The target is an ArnR1-like winged helix-turn-helix domain-containing protein from the TACK group.

Target sequence: MKYRSRTDITAQILEAANGGVTKTKIMYKAFLSYAQLKEYLTVLVENKLLEYIEGEQIYKTTDKGNRFLKIYNQIGEYVAPDLEK

Starting nanobody, numbered sequentially along the chain: EVQLQASGGGFVQPGGSLRLSCAASGYTDSILAIGWFRQAPGKEREFVSAIFLIFFGFTYYADSVKGRFTISRDNSKNTVYLQMNSLRAEDTATYYCAPLTPGGSPSGRRGSDYWGQGTQVTVSS

Modelled complex:
């Protein structure tokens, strides 16, 4: 398995949380330790990429978060490494 | 619509260094990332580096510049920098900075109204 950058982890969280999911499901889907989960959720909510829906105890990717994902995928095309075709 | 201004280009010998600046009146919530691109005469504009304007400061580099160029942001100002070290003749180009927007390669934008004048970097022995 290749090493994941912080940006890769962020993208995985934002993809997992589209449509709204619990923090436990984010941890499972993005392969996070509990410490990583706390750090990333805090940061992503503070930067408004993710929102916490208090009454439902779920995290949901925001419109800003989806804009981040689109730019992230575009940059991946610029720096796409050894996709030997 | 936000216009970014690149500056700091110049004439330098191979192995030298330059620091480019990309300044805007406010990196607002509408700009999530800034990219540096370059275009040499007779060549297509190519990606150089990008930075996300969030607290982690996520950065990316084209393979041709990795280890030599560093993109950064001034926390107290709305300026992004590109530190270029170990410059080579192949780095000679006009350098542009632009906001990265969803859905398009530098949004599919063309012309000087989007890219601005750029800043010339010339590496010559």
């Amino acid at each position: 398995m290749k090493y994941r950058s912080r940006t890769d982890i962020t993208a995985q969280i934002l993809e997992a949380a589209n449509g709204g999911v619990t923090k436990t499901k984010i941890m499972y889907k993005a392969f996070l330790s509990y410490a990583q989960l706390k750090e990333y959720l805090t940061v992503l909510v503070e930067n408004k990429l993710l929102e916490y829906i208090e009454g439902e105890q779920i995290y949901k990717t925001t419109d800003k978060g989806n804009r981040f994902l689109k730019i992230y995928n575009q940059i991946g095309e610029y720096v796409a490494p050894d996709l030997e075709k | 619509e936000v216009q970014l201004q690149a500056s700091g280009g110049g004439f330098v010998q191979p192995g030298g260094s330059l620091r480019l600046s990309c300044a805007a009146s406010g990196y607002t919530d509408s700009i999530l990332a800034i990219g540096w691109f370059r275009q040499a005469p007779g060549k297509e504009r190519e990606f150089v580096s990008a930075i996300f304007l969030i607290f982690f400061g996520f950065t990316y580099y084209a393979d041709s510049v990795k280890g030599r160029f560093t993109i950064s942001r001034d926390n107290s100002k709305n300026t992004v920098y590109l530190q270029m070290n170990s410059l080579r003749a192949e780095d000679t180009a006009t350098y542009y900075c632009a906001p990265l927007t969803p859905g398009g390669s530098p949004s599919g934008r063309r012309g000087s109204d989007y890219w601005g004048q750029g800043t010339q970097v010339t590496v010559s022995s």

All structures and outcomes here are computed predictions, with nothing measured by experiment.

Asp29 to Lys, Pro102 to Glu and Ser105 to Val, placed together in the starting nanobody, leave predicted binding about where it was. In CDR3, Glu102 keeps proline's contacts with target Arg67 and Lys70 but gives up Ile71. Its backbone gains a hydrogen bond to target Gln74 while binder Gly103 loses one, so the changes may offset. Positions 29 and 105 stay marginal.

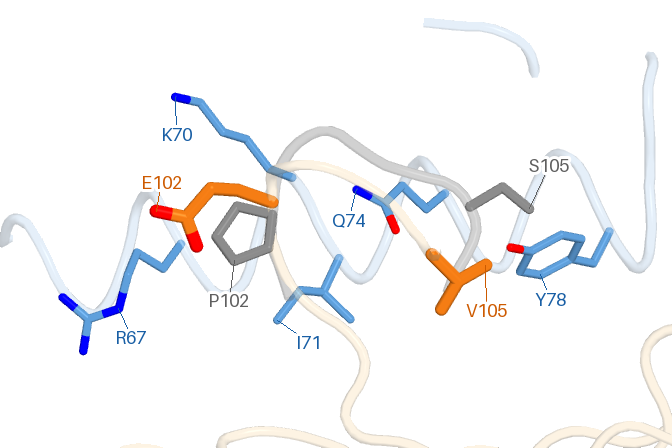
Pro102 to Glu and Ser105 to Val, old side chains gray and new ones orange, with target Arg67, Lys70, Ile71, Gln74 and Tyr78 in blue. Each close-up shows one of several predicted models, with close polar atoms joined by dashes; the description keeps to bonds found in a majority of the models.

Predicted affinity with Ile54 to Phe and Ser105 to Met is essentially unaltered. In CDR2, Ile54 lies against target Leu49 and Phe68, and the larger ring keeps only Phe68. Met105 merely grazes the target, as serine did.

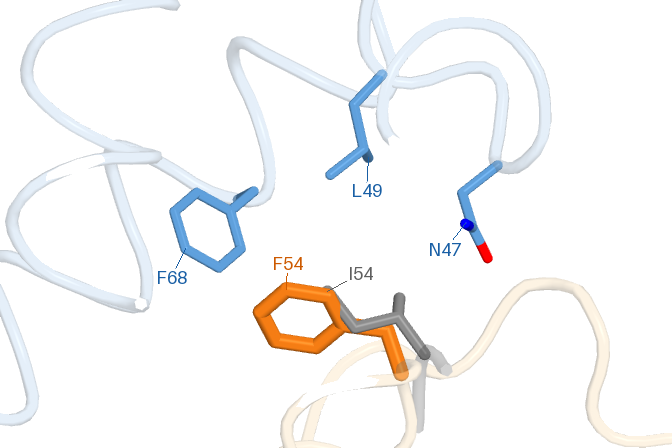
Ile54 to Phe, with target Asn47, Leu49 and Phe68.

The modelled outcome of Pro106 to Ile is no real change. Isoleucine turns a glancing CDR3 contact with target Tyr78 into proper packing, but the binder's framework Phe37 loses that same ring. One contact seems to replace another.

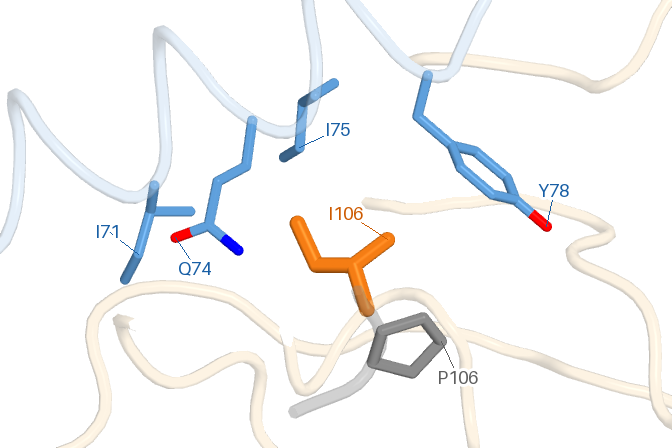
Pro106 to Ile, with target Ile71, Gln74, Ile75 and Tyr78.

Phe52 to Ala and Leu100 to Ile shift predicted binding unfavorably. Phe52, in CDR2, sits against target Thr7 and a hydrophobic helical patch of Phe68, Ile71, Tyr72 and Ile75. Alanine holds none of these contacts. Ile100, in CDR3, keeps target Ile71 and Ile75 and adds Gln74, so the missing ring is the likelier cause.

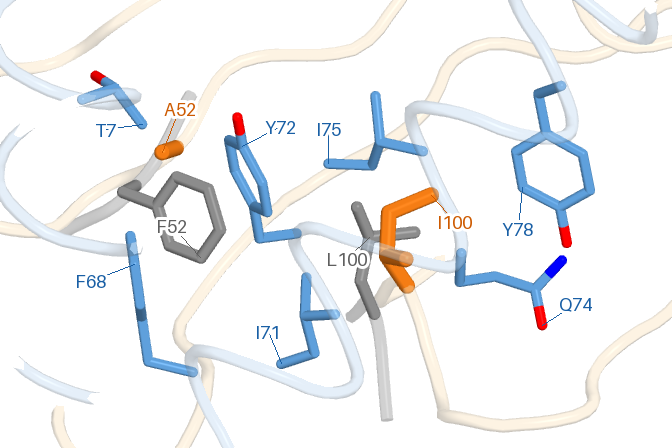
Phe52 to Ala and Leu100 to Ile, with target Thr7, Phe68, Ile71, Tyr72, Gln74, Ile75 and Tyr78.

With Phe52 to Tyr, Leu100 to Phe and Gly104 to Gln, predicted affinity is compromised. Tyr52 hydrogen bonds to the target backbone at Phe68 and Tyr72 but leaves Thr7, and binder Leu32 and Phe55 also lose packing. Phe100 extends to target Gln74 and Tyr78, while Gln104 keeps its backbone bond. Burying a hydroxyl in a greasy patch may cost more than its bonds repay.

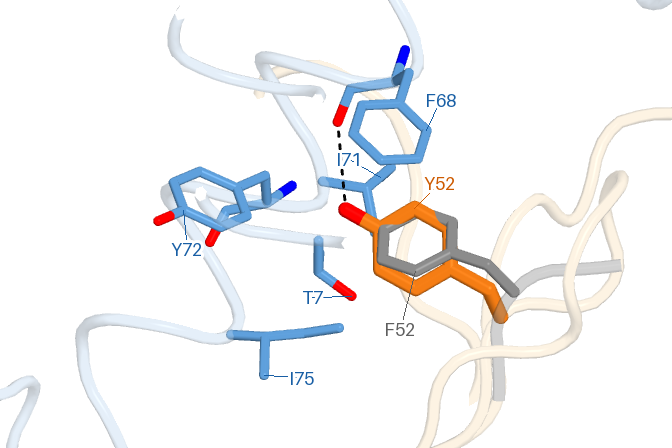
Phe52 to Tyr, with target Thr7, Phe68, Ile71, Tyr72 and Ile75.

Phe52 to Met with Leu100 to Phe makes little difference to modelled engagement. Flexible, nonpolar methionine also leaves target Thr7 but still covers the hydrophobic patch, and Phe100 again reaches target Tyr78. Since Phe100 is tolerated here, the previous loss points toward Tyr52 or Gln104.

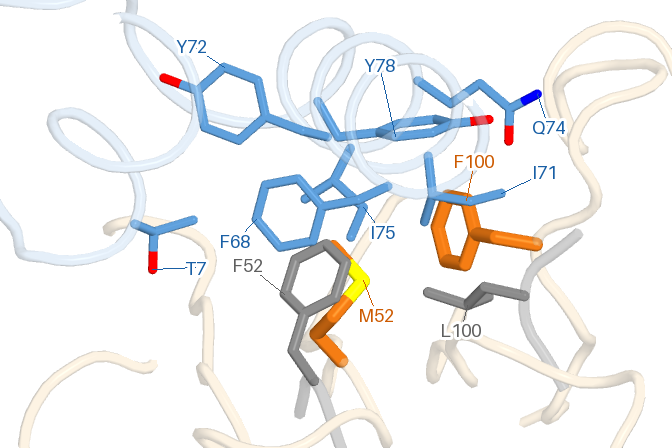
Phe52 to Met and Leu100 to Phe, with target Thr7, Phe68, Ile71, Tyr72, Gln74, Ile75 and Tyr78.

Gly103 to Pro, placed in the running best, leaves predicted binding much as it was. Proline has no backbone NH and restricts the loop, and binder positions 103 and 104 both lose their hydrogen bonds to target Gln74. Those bonds appear dispensable.

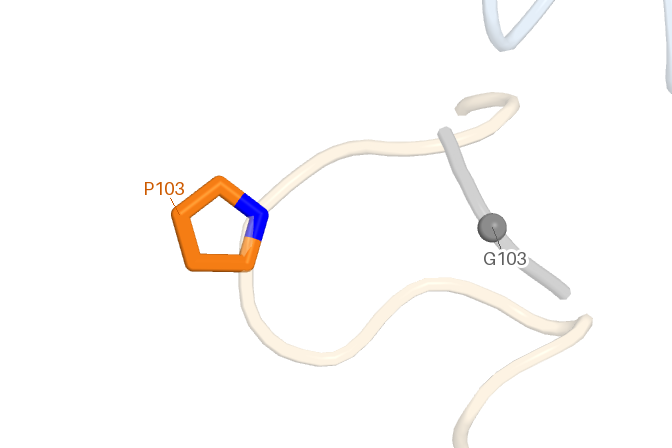
Gly103 to Pro, with the old binder laid onto the new pose and no target residue near enough to draw.

Expected affinity for Gly103 to Arg and Ser105 to Gly is about the same. Arg103 trades the backbone bond to target Gln74 for a light touch, and Gly105 stays on the fringe. This stretch of CDR3 seems to accept very different side chains.

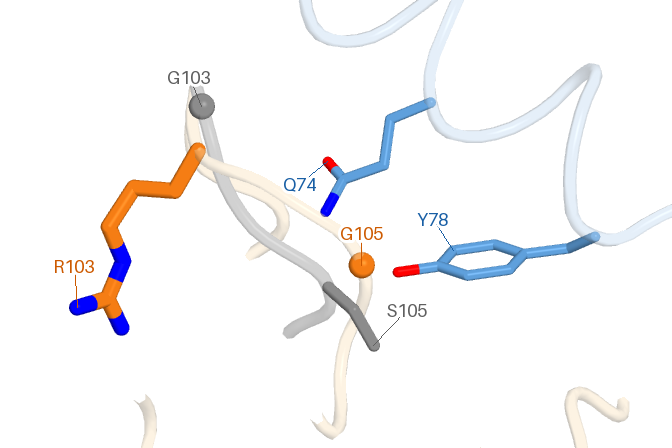
Gly103 to Arg and Ser105 to Gly, with target Gln74 and Tyr78.

The predicted outcome of Phe52 to Tyr and Ile54 to Phe is a loss. Tyr52 drops target Tyr72 and makes no hydrogen bond this time, while Phe54 retains target Leu49 and Phe68. Phe54 was tolerated earlier, so suspicion again falls on the hydroxyl at 52.

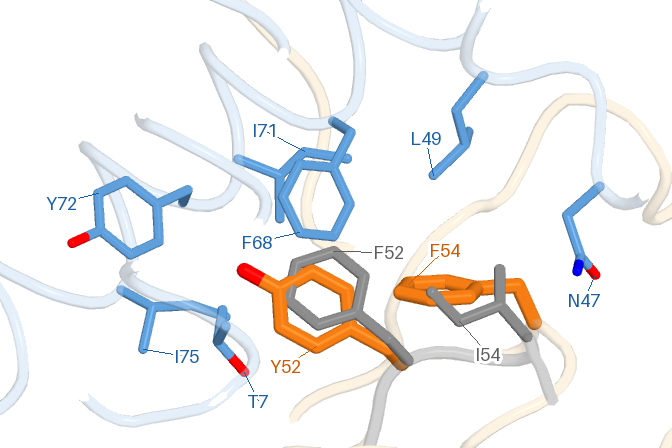
Phe52 to Tyr and Ile54 to Phe, with target Thr7, Asn47, Leu49, Phe68, Ile71, Tyr72 and Ile75.

Asp29 to Tyr, Phe52 to Arg and Ile54 to Val shift predicted binding sharply for the worse. The complex cannot be modelled reliably, so there are no new contacts to read. A charge where Phe52 met the hydrophobic patch is a plausible cause, though the mutations are not separated.

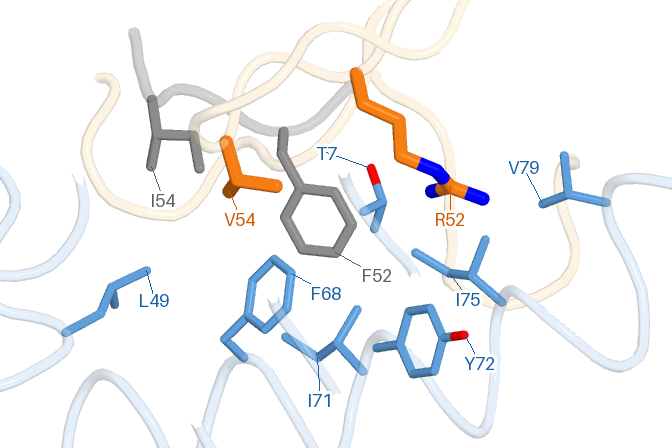
Phe52 to Arg and Ile54 to Val, with target Thr7, Leu49, Phe68, Ile71, Tyr72, Ile75 and Val79.

For Asp29 to Val and Ile54 to Val, computed affinity is roughly unaltered. Val29, in CDR1, sits clear of the target, and the shorter Val54 withdraws from target Leu49 and Phe68 to brush Asn47. That packing seems to matter little, making Val54 an unlikely cause of the preceding collapse.

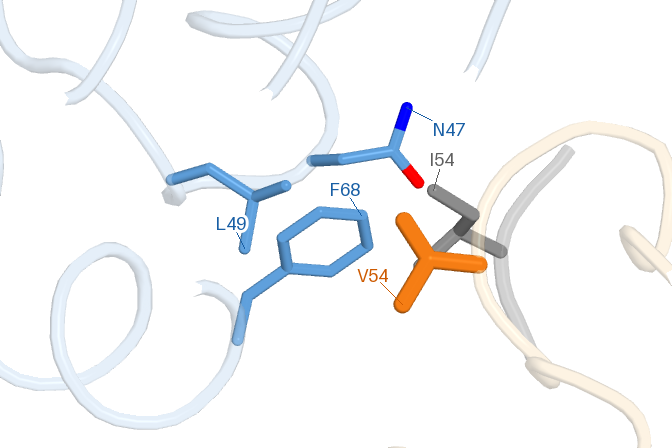
Ile54 to Val, with target Asn47, Leu49 and Phe68.

Ser105 to Thr improves modelled engagement and becomes the running best. The contacts don't explain it: threonine only skims target Gln74 and Tyr78, as serine did, and binder Gly103 and Gly104 lose their bonds to Gln74. Branching alongside a hydroxyl might favor a useful loop shape, since valine, methionine and glycine brought no gain in their combinations.

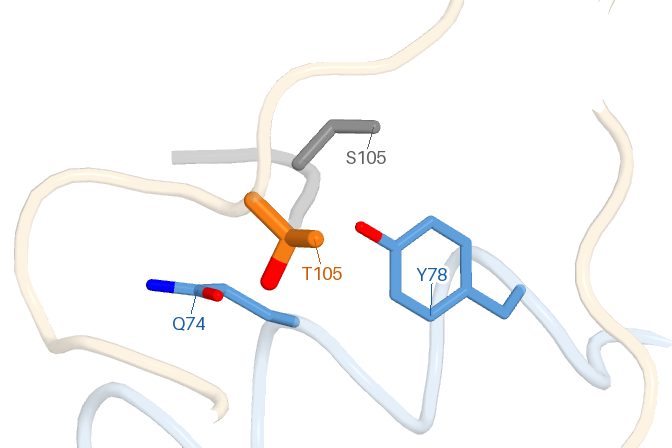
Ser105 to Thr, with target Gln74 and Tyr78.

Thr101 to Ile, added to this new running best, leaves predicted binding about level. Position 101 loses its backbone hydrogen bond to target Gln74 while binder Gly104 regains one. The isoleucine finds little to bury against, only grazing target Ile71 and Gln74.

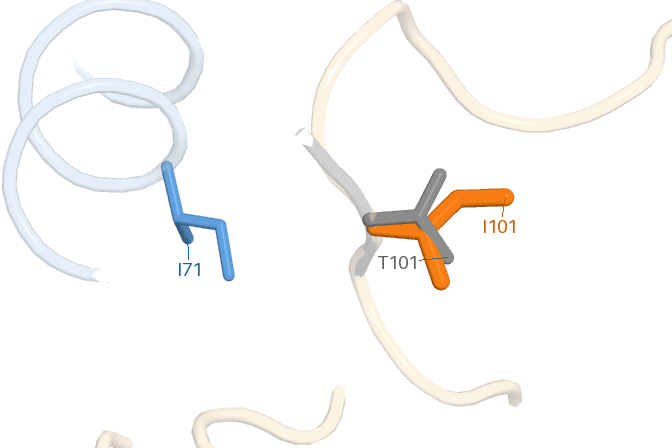
Thr101 to Ile, with target Ile71.

Predicted affinity falls with Phe52 to Leu, Phe55 to Trp and Gly57 to Asp, all in CDR2. Leu52 keeps target Phe68 and Ile75 but loses Ile71 and Tyr72. Trp55 covers target Val43, Leu44, Asn47 and Leu49, just as Phe55 does in the running best, and Asp57 stays out of contact. Poorer coverage at 52 could explain the loss, but so could bulk at 55.

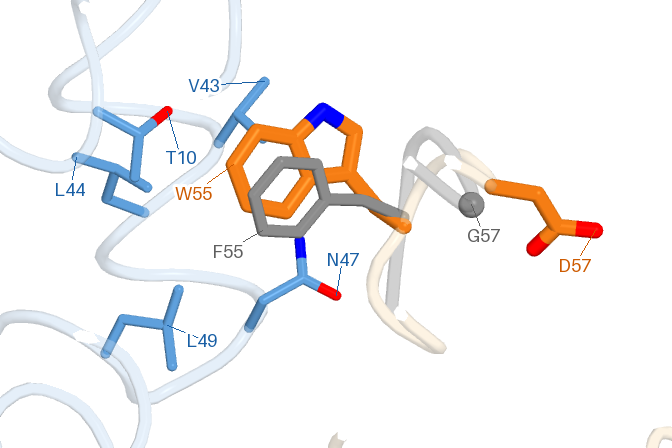
Phe55 to Trp and Gly57 to Asp, with target Thr10, Val43, Leu44, Asn47 and Leu49.

The computed result of Phe55 to Trp and Leu100 to Pro is a loss. Trp55 leaves target Leu44, Asn47 and Leu49 for Arg6 and Tyr40, keeping Val43 and hydrogen bonding to Thr10. Pro100 retains target Ile71 and Ile75 but may distort CDR3. Both Trp55 designs fare worse, which hints that the indole is too large without proving it.

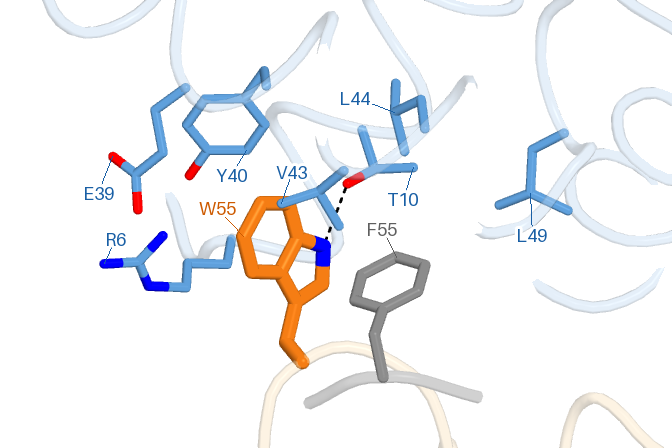
Phe55 to Trp, with target Arg6, Thr10, Glu39, Tyr40, Val43, Leu44 and Leu49.

Ser30 to Asp, Phe58 to Asp and Leu100 to Ile shift predicted binding favorably, and all are carried forward. Asp30 brings CDR1 into a backbone hydrogen bond with target Arg67. In CDR2, Phe58 lay against target Arg6, Thr7 and Phe68, whereas Asp58 hydrogen bonds to Ser5 and Thr7, a reasonable match for this polar edge. Ile100 adds target Gln74. No single mutation can be credited, but Ile100's presence here supports blaming Ala52 earlier.

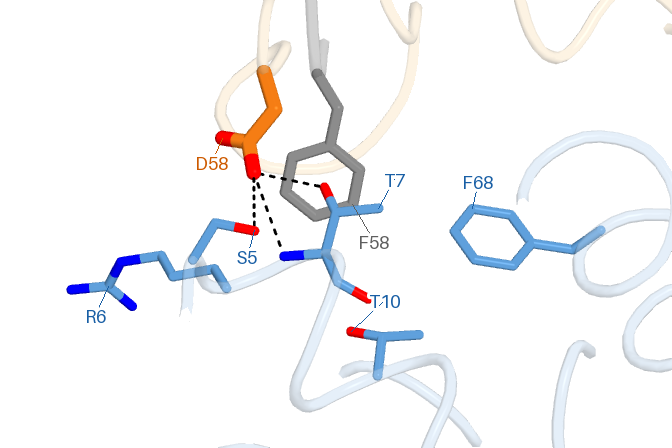
Phe58 to Asp, with target Ser5, Arg6, Thr7, Thr10 and Phe68.

Predicted affinity for Asp58 to Gly and Thr101 to Ser is improved, giving a new running best. Gly58 abandons the hydrogen bonds to target Ser5 and Thr7, and Ser101 is as peripheral as threonine was. The contacts don't account for the gain. Aspartate's bonds were evidently not essential, and perhaps less bulk at 58 lets CDR2 settle more easily.

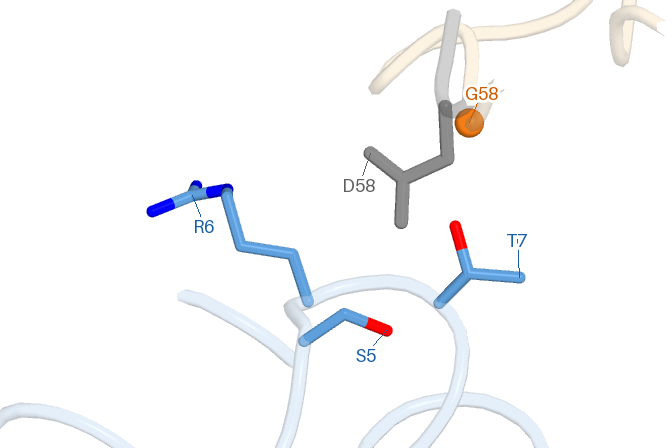
Asp58 to Gly, with target Ser5, Arg6 and Thr7.

The modelled outcome of Ile54 to Val and Phe55 to Met is an improvement, and both are kept. Val54 holds target Phe68 but releases Leu49. Met55 gives up Phe68, retains target Thr10, Val43, Leu44, Asn47 and Leu49, and adds a backbone hydrogen bond to Asn47. A flexible chain may fit here better than a ring. Val54 brought no gain earlier, which suggests methionine contributes, although the background differs.

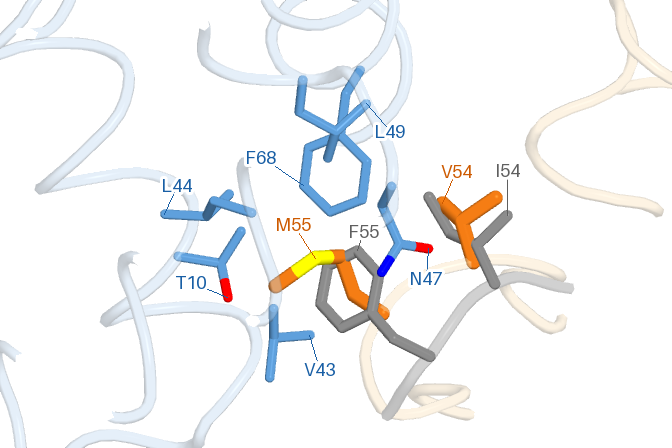
Phe55 to Met and Ile54 to Val, with target Thr10, Val43, Leu44, Asn47, Leu49 and Phe68.

That design is the best overall, with a confidently modelled interface and far better predicted binding than the start. It carries Ser30 to Asp, Ile54 to Val, Phe55 to Met, Phe58 to Gly, Leu100 to Ile, Thr101 to Ser and Ser105 to Thr.

Final sequence: EVQLQASGGGFVQPGGSLRLSCAASGYTDDILAIGWFRQAPGKEREFVSAIFLVMFGGTYYADSVKGRFTISRDNSKNTVYLQMNSLRAEDTATYYCAPISPGGTPSGRRGSDYWGQGTQVTVSS

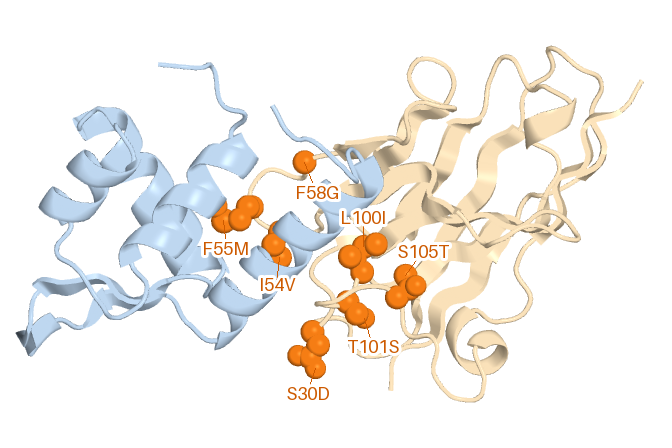
The whole final complex, target pale blue and binder pale orange, with side chains that differ from the start as orange spheres.

The predictions favor a binder that covers the target's hydrophobic helical face. Binder position 52 appears central and needs a sizeable nonpolar side chain against target Phe68, Ile71, Tyr72 and Ile75: Phe suits it, and Met is tolerated alongside Phe100. Binder Leu32, Ile100 and Pro102 surround target Ile71, while framework Phe37, Phe47 and Tyr60 cover the end of the helix at target Tyr78 and Val79. Binder Met55 and Phe56 hold the neighboring surface around target Val43.

Around that core, the favored combination has modest side chains at binder positions 54, 58 and 101, Asp30 near target Arg67, and Thr105, whose backbone bonds to target Tyr78 in the final model. Of the retained mutations, only Thr105 was tested alone. Extra bulk at the CDR3 fringe brings no predicted gain, and individual hydrogen bonds to target Gln74 seem expendable. The choices to avoid are Ala, Leu, Tyr and especially Arg at 52, Trp at 55 and possibly Pro at 100, bearing in mind that each was tried only with other mutations.